# Mutating an antibody Fv against a Cardiobacterium hominis CDI immunity protein

Target, a CDI immunity protein domain-containing protein (possibly one domain of it): MYTQDNDFFYIPKDRHEKSSFMNYFYNDVNKYTPNPQKTIKRLFSIVYHDGYFLEAVYSILVEYETFSGDGICWSYPDLNSPFPEDHFDGIVFSIGFDDPDYTVYVSEQTCFEYTKLACERFMKIHPEKKYQTFLMNIINNWRPLNEVS

Starting Fv, numbered sequentially along each chain: VH: EVQLQESGPSLVKPSQTLSLTCSVTGDSIDNNWWSWIRKFPGNKLEYMGYIGDDGSARYHPSLKSRISITRDTSKNQHYLQLSSVTTEDTATYYCANYHTEYWGEGTLVTVSA VL: DIVLTQSPATLSVTPGDSVSLSCRASQSVDYFLHWYQQKSHESPRLLIKYAKHLESGIPSRFSGSGSGTDFTLSINSVETEDFGMYFCQQTKGYIRTFGGGTKLEIK

Computed backbone of the complex, before any changes:
């Protein structure tokens, strides 16, 4: 994932705002019941805090790109890789290096559903029409990678 | 508004455990992730590890066998313990948020016989 | 581990000079490269995130550039308050690492 030169794609959290990054974006993270998708919620909170939420959505839903940085990772499988850890169904999300407690494998449909929820949260925080146009176009035209390849 | 302050002994003997406290004001520690960083003589910085909002911790691999980061949410504090210290552990120790955007004032710990 | 090599180790300048500080990574860190300032007896201060994005409250005389392995922090018209240590940090790899620093000092 690569930051573009225009300012549209870099929108950092205002650090004068009162709240933690874990609660600011998702208000249910404080309830630590077993939830296999809590890693996805935390990952989107991190990318939002750091200012590259829109790039992350574009990378995940449009480019189908693997990403690693800032202590987070998502990966599409690569069945042609010589490494068996790249052979899996769906998409893997991980936080905290290779910590198994923060690693979750999800279907592409589940990835879309949580990414869509994150986009809805983003548009509530940032109600500008340009963001709604960008994100709704991605959401409305999304197809799983296995249907476009 | 968030403020961090390190505290603990400034002198530790070799083979003992270094124990430091980070006191946080202006936010609840279970709403963020928190880091420990140290600066050696000669201006070398080392990221030591962090503690997540759920109390789980992650460590630099070179320290993993002797480091512990824990918390007490009722006191709004998190803690660094580093066992079996040597003079090479002499450094200024900082706590910071996970993103290292704001840091405590730092505390110098000298390991000396 | 990703090694960050900063150069020069020390840079002596007169206020009003413009300077550039180099940070080179042992492997690509994409844009996951950040710059910190540390003055004597102070904690590090974040200046620039993601190679080029100035933090709020940082003077516009500071700028950053580069990607991949080669990065530059530039200060246009150095002011007396700018003297101190400058560190780069990468967050691309599993282990976050810092460069060895550049000391900016008065000539």
């Amino acid at each position: 994932m690569y930051t573009q030169d225009n300012d549209f794609f870099y929108i950092p959290k205002d650090r004068h705002e009162k709240s933690s990054f874990m609660n600011y974006f998702y208000n249910d993270v404080n309830k630590y019941t077993p939830n296999p998708q809590k890693t996805i919620k935390r990952l989107f909170s991190i990318v939002y805090h750091d200012g590259y939420f829109l790039e992350a959505v574009y990378s995940i839903l449009v480019e189908y790109e693997t990403f690693s940085g800032d202590g987070i990772c998502w990966s599409y499988p690569d069945l042609n890789s010589p490494f068996p850890e790249d052979h899996f169904d769906g998409i893997v999300f991980s936080i905290g290096f290779d910590d198994p407690d923060y690693t979750v494998y999800v279907s592409e449909q589940t990835c879309f559903e949580y990414t869509k929820l994150a986009c809805e949260r983003f548009m509530k925080i940032h109600p500008e029409k340009k963001y709604q146009t960008f994100l709704m176009n991605i959401i409305n035209n999304w197809r799983p990678l296995n249907e476009v390849s | 508004e968030v403020q961090l302050q390190e505290s603990g002994p400034s002198l530790v003997k070799p083979s003992q455990t270094l124990s430091l406290t980070c006191s946080v004001t202006g936010d609840s520690i279970d709403n963020n992730w928190w880091s420990w960083i140290r600066k050696f003589p000669g201006n070398k910085l080392e990221y030591m590890g962090y503690i997540g909002d759920d109390g789980s911790a992650r460590y630099h691999p070179s320290l993993k066998s002797r480091i512990s980061i824990t918390r007490d949410t009722s006191k709004n504090q998190h803690y660094l313990q580093l066992s079996s210290v040597t003079t090479e552990d002499t450094a200024t120790y900082y706590c910071a948020n996970y993103h290292t955007e704001y840091w405590g004032e730092g505390t110098l710990v000298t390991v000396s016989a | 581990d990703i090694v960050l090599t900063q150069s020069p180790a020390t840079l002596s300048v007169t206020p009003g000079d413009s300077v550039s500080l180099s940070c080179r990574a042992s492997q690509s860190v994409d844009y996951f490269l950040h710059w910190y300032q540390q003055k004597s007896h102070e904690s590090p201060r974040l200046l620039i995130k993601y190679a080029k994005h100035l933090e709020s409250g940082i003077p516009s005389r500071f700028s950053g550039s580069g990607s991949g392995t080669d990065f530059t922090l530039s200060i246009n018209s150095v002011e007396t308050e700018d003297f101190g240590m400058y560190f780069c940090q990468q967050t691309k790899g599993y282990i976050r690492t810092f460069g060895g620093g550049t000391k900016l000092e008065i000539k």

The site combined helices bearing target R42, H49 and D50 with loops bearing F21, D70 and F97. Heavy-chain W33 lay against target F21, M22, R42, I46 and I95, while the light-chain CDRs gathered around target D70.

All structures and binding outcomes here were computed, and none was tested experimentally. Each variant was compared with the template, the best design up to that point.

## Heavy-chain D53N and H99W

D53N with H99W left predicted binding about the same, and neither was kept. In CDR-H2, N53 replaced a salt bridge to target R42 with a hydrogen bond. In CDR-H3, W99 still bonded to target D50 but exchanged F21 for I46 as a packing partner.

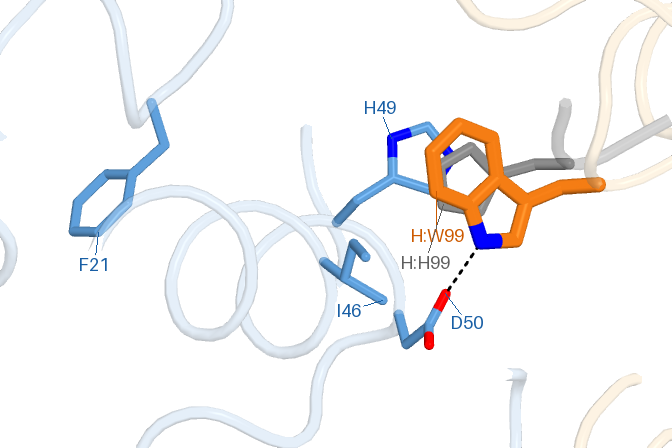
Heavy-chain H99W near target F21, I46, H49 and D50, with the old side chain gray, the new one orange and target residues blue. Only one of the repeated predictions is pictured each time, with dashes for its possible hydrogen bonds; the text goes by what most predictions agree on, which may be fewer bonds.

## Light-chain Y31K and Y94F

Y31K with Y94F was favored by the calculation and became the template. In CDR-L1, Y31 had only grazed the target, whereas K31 formed a salt bridge with target E55. Without its hydroxyl, CDR-L3 residue 94 extended its contact from target F97 to G71, C73 and G96. Either mutation could have supplied the gain.

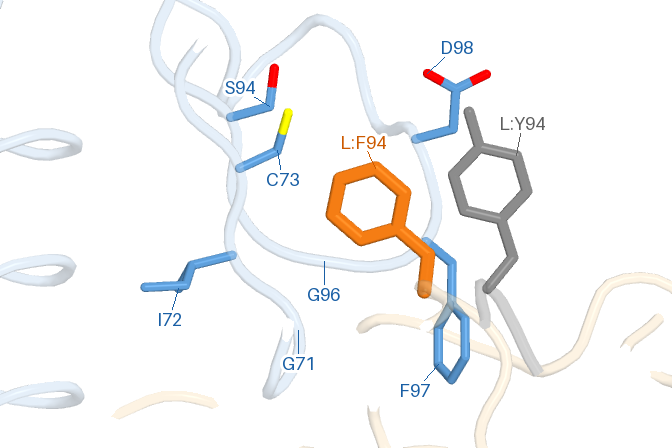
Light-chain Y94F near target G71, C73, G96 and F97.

## Light-chain F32T

Predicted binding was much weaker with F32T. The CDR-L1 ring had spanned target Y52, F67, G69 and D70; threonine reached only G69, probably being too small to cover this surface. Light-chain Y50 also lost its hydrogen bond to target D70.

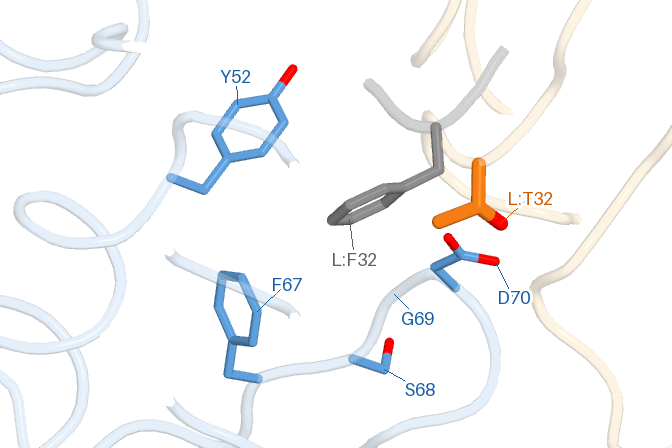
Light-chain F32T near target Y52, F67, G69 and D70.

## Heavy-chain E101Q

E101Q was expected to reduce affinity. The CDR-H3 glutamate had hydrogen-bonded to target H49, which glutamine merely brushed. Since the side chains are similar in size, the carboxylate was probably the better partner for histidine.

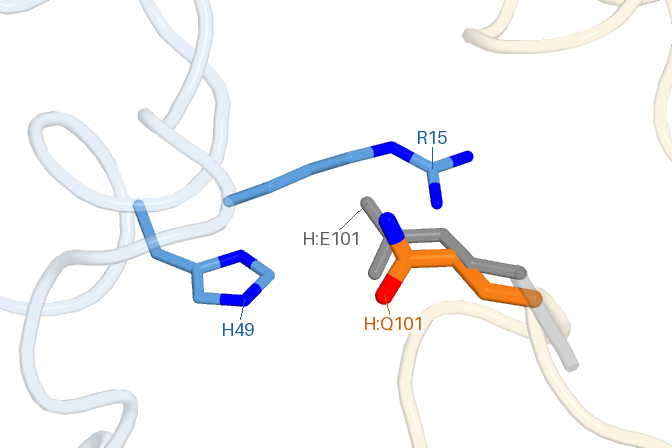
Heavy-chain E101Q near target R15 and H49.

## Heavy-chain Y59A and light-chain Y50D

The calculation disfavored Y59A with Y50D. Y59, in CDR-H2, had little contact to lose. Y50, in CDR-L2, had rested against target Y10 and Y52 and hydrogen-bonded to target D50 and D70; aspartate retained only Y52. An acid probably suited that acidic patch poorly, though the mutation was not tested alone.

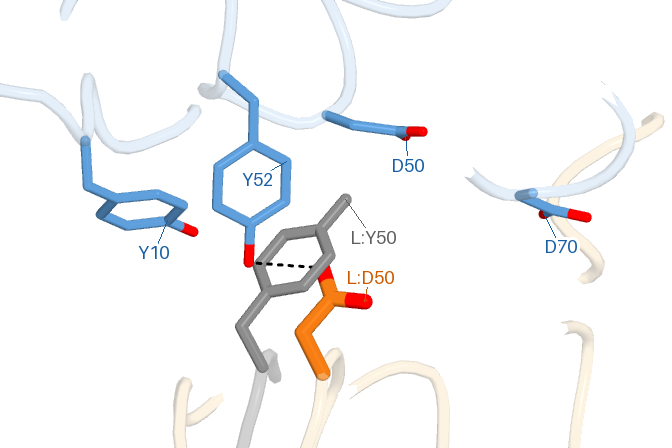
Light-chain Y50D near target Y10, D50, Y52 and D70.

## Heavy-chain E101Q and light-chain E55I

Combining E101Q with E55I was predicted to diminish binding sharply. Q101 lost target H49, and I55, in CDR-L2, could not replace the salt bridge to target R15. The drop exceeded that of E101Q alone, suggesting that this bridge mattered too.

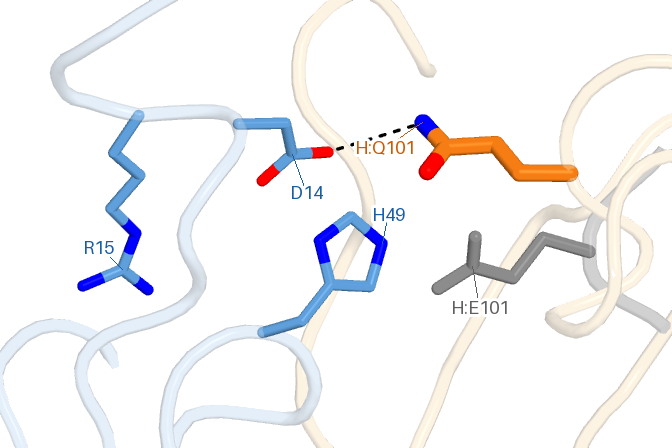
Heavy-chain E101Q near target D14, R15 and H49.

## Light-chain T91F and I95Y

Predicted binding was weaker with T91F and I95Y, both in CDR-L3. F91 preserved the backbone bond to target D70 but lacked the hydroxyl for a side-chain bond, and light-chain Y50 lost its D70 bond too. Y95 contacted target F97 as isoleucine had, so disruption around D70 seemed the likelier cause.

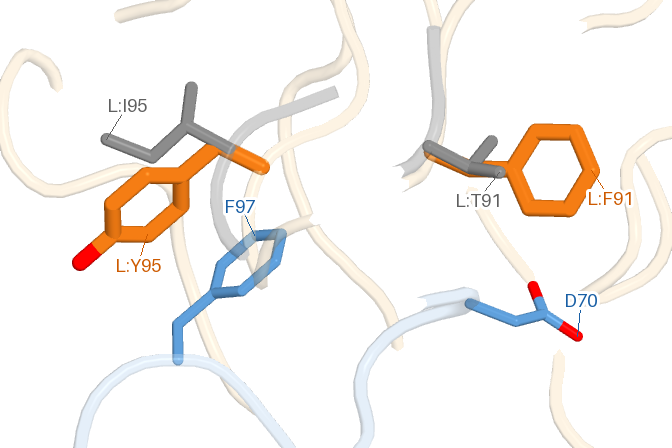
Light-chain T91F and I95Y near target D70 and F97.

## Heavy-chain N31L and light-chain F32L

N31L with F32L was disfavored by the calculation. In CDR-H1, L31 retained a backbone bond to target S20 but lost the hydrogen bond to N23. L32 touched target S68 and G69 while giving up Y52, F67 and D70. As with threonine, this suggested a need for a broad ring, although N31L may have contributed.

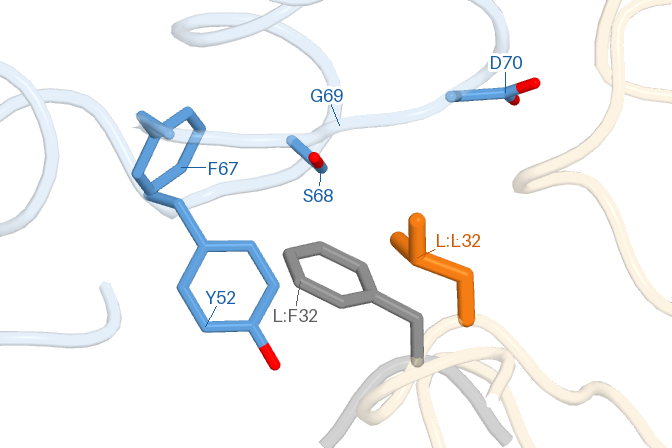
Light-chain F32L near target Y52, F67, S68, G69 and D70.

## Heavy-chain G52I

G52I was expected to enhance affinity and joined the template. Glycine had made no lasting contact from CDR-H2, whereas isoleucine settled against target F97, plausibly burying more nonpolar surface. Heavy-chain S56 also gained F97, while heavy-chain R58 traded its salt bridge with target D99 for a bond to the G96 backbone.

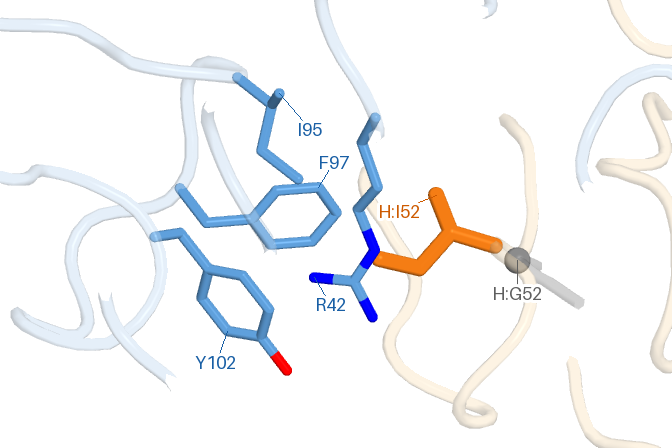
Heavy-chain G52I near target R42, I95, F97 and Y102.

## Heavy-chain I52Y and light-chain R96L

I52Y with R96L was predicted to diminish binding. Tyrosine met target Y102 instead of F97, perhaps because it was too bulky for the isoleucine's niche. R96, in CDR-L3, had only skimmed target D70, and leucine made no lasting contact; its share of the loss was unresolved.

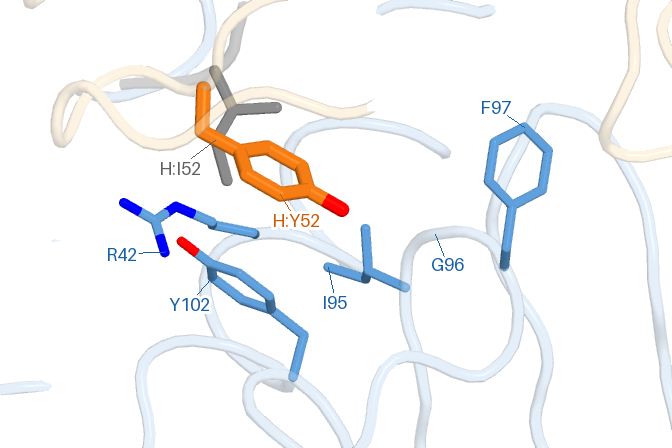
Heavy-chain I52Y near target R42, I95, F97 and Y102.

## Heavy-chain N32P

N32P made little difference to predicted binding and was not adopted. Proline lost the CDR-H1 asparagine's contacts with target S20 and F21, and the Fv shifted. Heavy-chain N31 let go of target S20 and N23, but heavy-chain D30 picked up K13 and S20, possibly compensating.

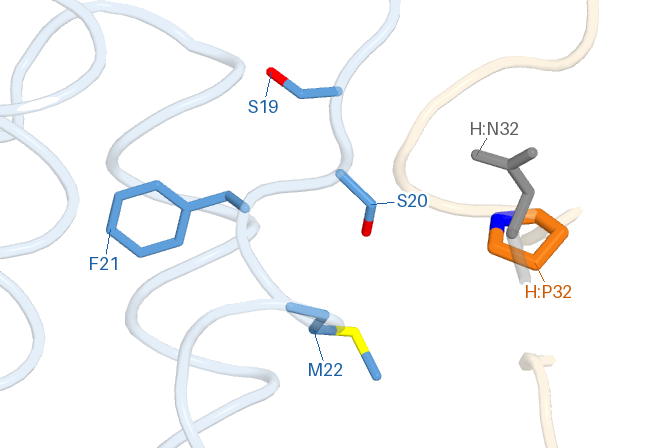
Heavy-chain N32P near target S19, S20, F21 and M22.

## Light-chain F94L

With F94L, predicted binding was essentially unchanged, and the template retained phenylalanine. The ring had contacted target G71, I72, I95 and G96, while leucine only grazed G96. The contacts did not explain this tolerance.

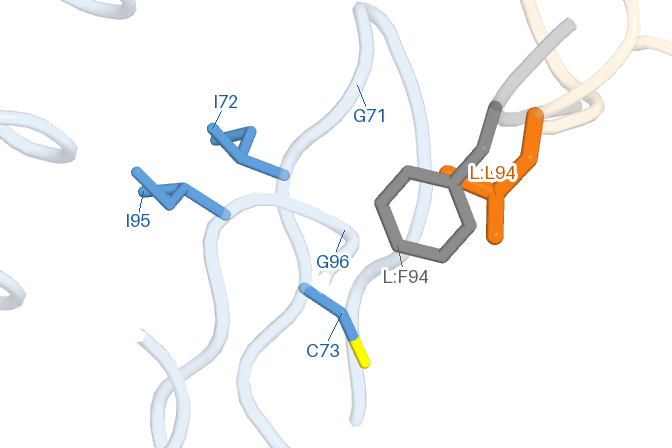
Light-chain F94L near target G71, I72, I95 and G96.

## Heavy-chain Y50I and A57V

The calculation disfavored Y50I with A57V, both in CDR-H2. Isoleucine scarcely reached target F97, against which tyrosine had rested, and valine lost alanine's marginal contact there. Heavy-chain S56 also left F97, so poorer coverage of that ring was a plausible cause.

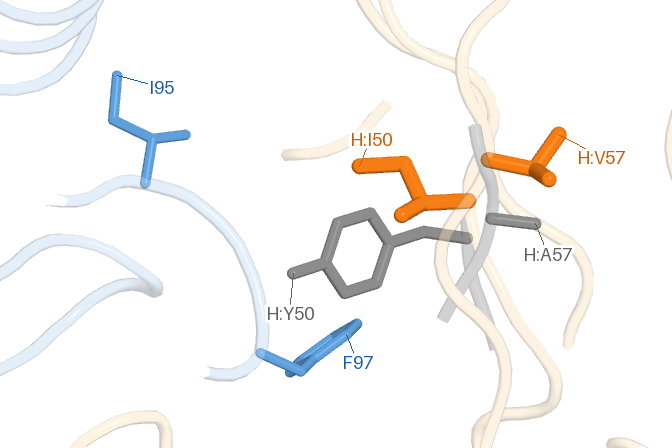
Heavy-chain Y50I and A57V near target I95 and F97.

## Heavy-chain N31D and E101R

N31D with E101R was expected to reduce affinity. D31 lost the hydrogen bonds to target S20, M22 and N23, and R101 lost the one to target H49. The latter again fitted a preference for a carboxylate, although the two effects were not separated.

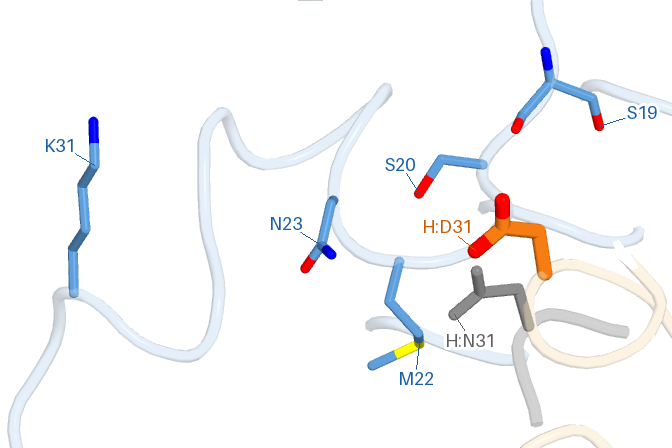
Heavy-chain N31D near target S19, S20, M22 and N23.

## Heavy-chain H99R and light-chain Y50H

Predicted binding fell steeply with H99R and Y50H. R99 gained salt bridges to target D50 and D70 but left H49, while H50 lost target Y10 and the hydrogen bond to D50. Heavy-chain I52 and D54 also lost target F97 and the R42 salt bridge, respectively. The new charge pairs apparently could not offset this wider disruption.

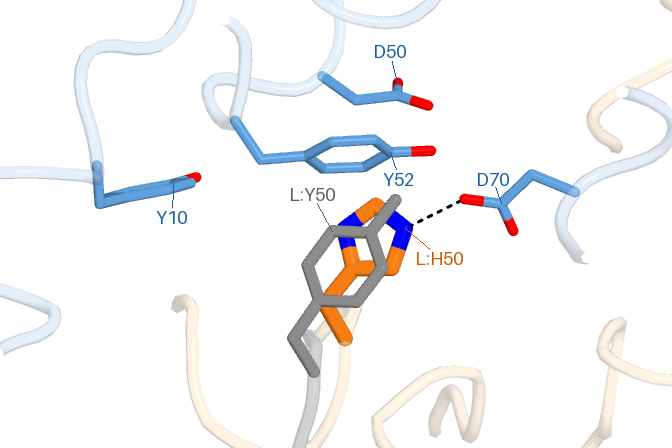
Light-chain Y50H near target Y10, D50, Y52 and D70.

## Heavy-chain D27H

D27H was roughly neutral in the calculation and was not kept. The CDR-H1 aspartate had just brushed target S20; histidine lay against target K18 and bonded to its backbone. Heavy-chain N31 meanwhile lost target S20 and N23, perhaps cancelling the gain.

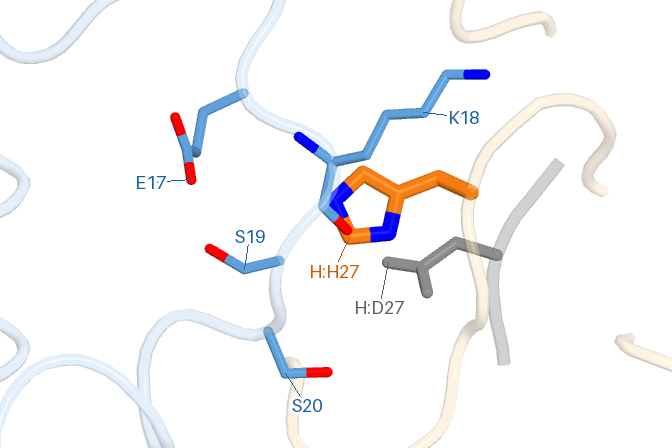
Heavy-chain D27H near target E17, K18, S19 and S20.

## Heavy-chain E101L and light-chain Y50K

E101L with Y50K was strongly disfavored by the calculation. The pair removed the carboxylate facing target H49 and the tyrosine linking target D50 and D70. The complex could not be modelled reliably, so no new contacts could be interpreted.

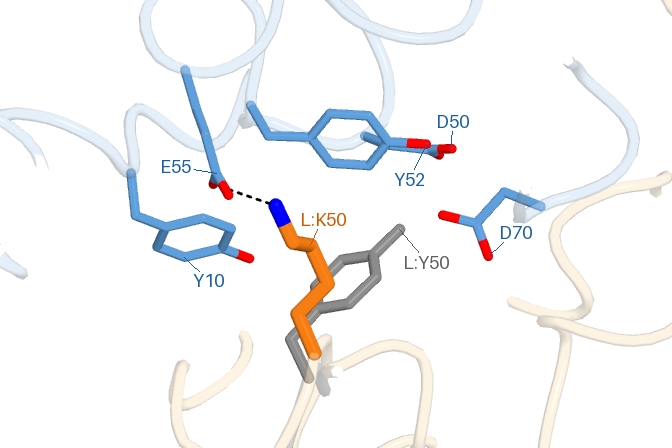
Light-chain Y50K near target Y10, D50, Y52, E55 and D70.

## The final design and what the target wanted

The best design carried light-chain Y31K and Y94F with heavy-chain G52I: VH: EVQLQESGPSLVKPSQTLSLTCSVTGDSIDNNWWSWIRKFPGNKLEYMGYIIDDGSARYHPSLKSRISITRDTSKNQHYLQLSSVTTEDTATYYCANYHTEYWGEGTLVTVSA VL: DIVLTQSPATLSVTPGDSVSLSCRASQSVDKFLHWYQQKSHESPRLLIKYAKHLESGIPSRFSGSGSGTDFTLSINSVETEDFGMYFCQQTKGFIRTFGGGTKLEIK

Its interface was modelled with confidence, and its predicted binding was much stronger than that of the starting Fv.

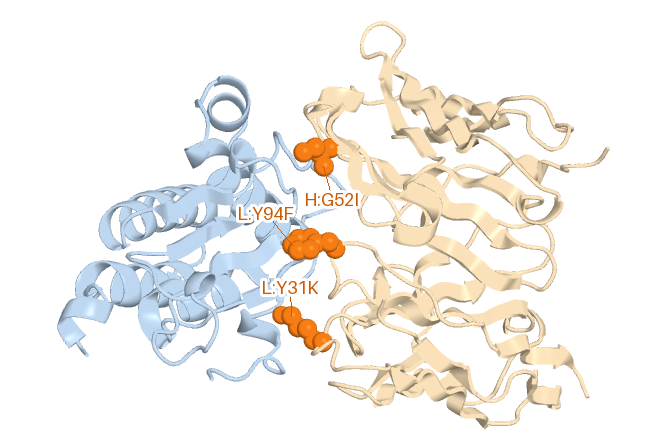
The final complex, with the target pale blue, the Fv pale orange and side chains that differed from the start as orange spheres.

On the light chain, the predictions favored a broad ring at 32 over target F67–D70 and an acid at 55 opposite target R15. Mutations made in pairs also pointed to tyrosine at 50 and a small hydroxyl side chain at 91 beside target D70, and possibly lysine at 31 facing target E55. Position 94 accepted phenylalanine or leucine.

On the heavy chain, they favored glutamate at 101 against target H49 and isoleucine at 52 against target F97, probably supported by Y50. W33 and the D54 salt bridge to target R42 sat in the final interface but were never mutated, while positions 27 and 32 tolerated change.

The calculations argued against shrinking light-chain F32, replacing light-chain Y50, or removing the charges at heavy-chain E101 and light-chain E55. New salt bridges did not rescue predicted binding when the surrounding packing and hydrogen bonds were lost.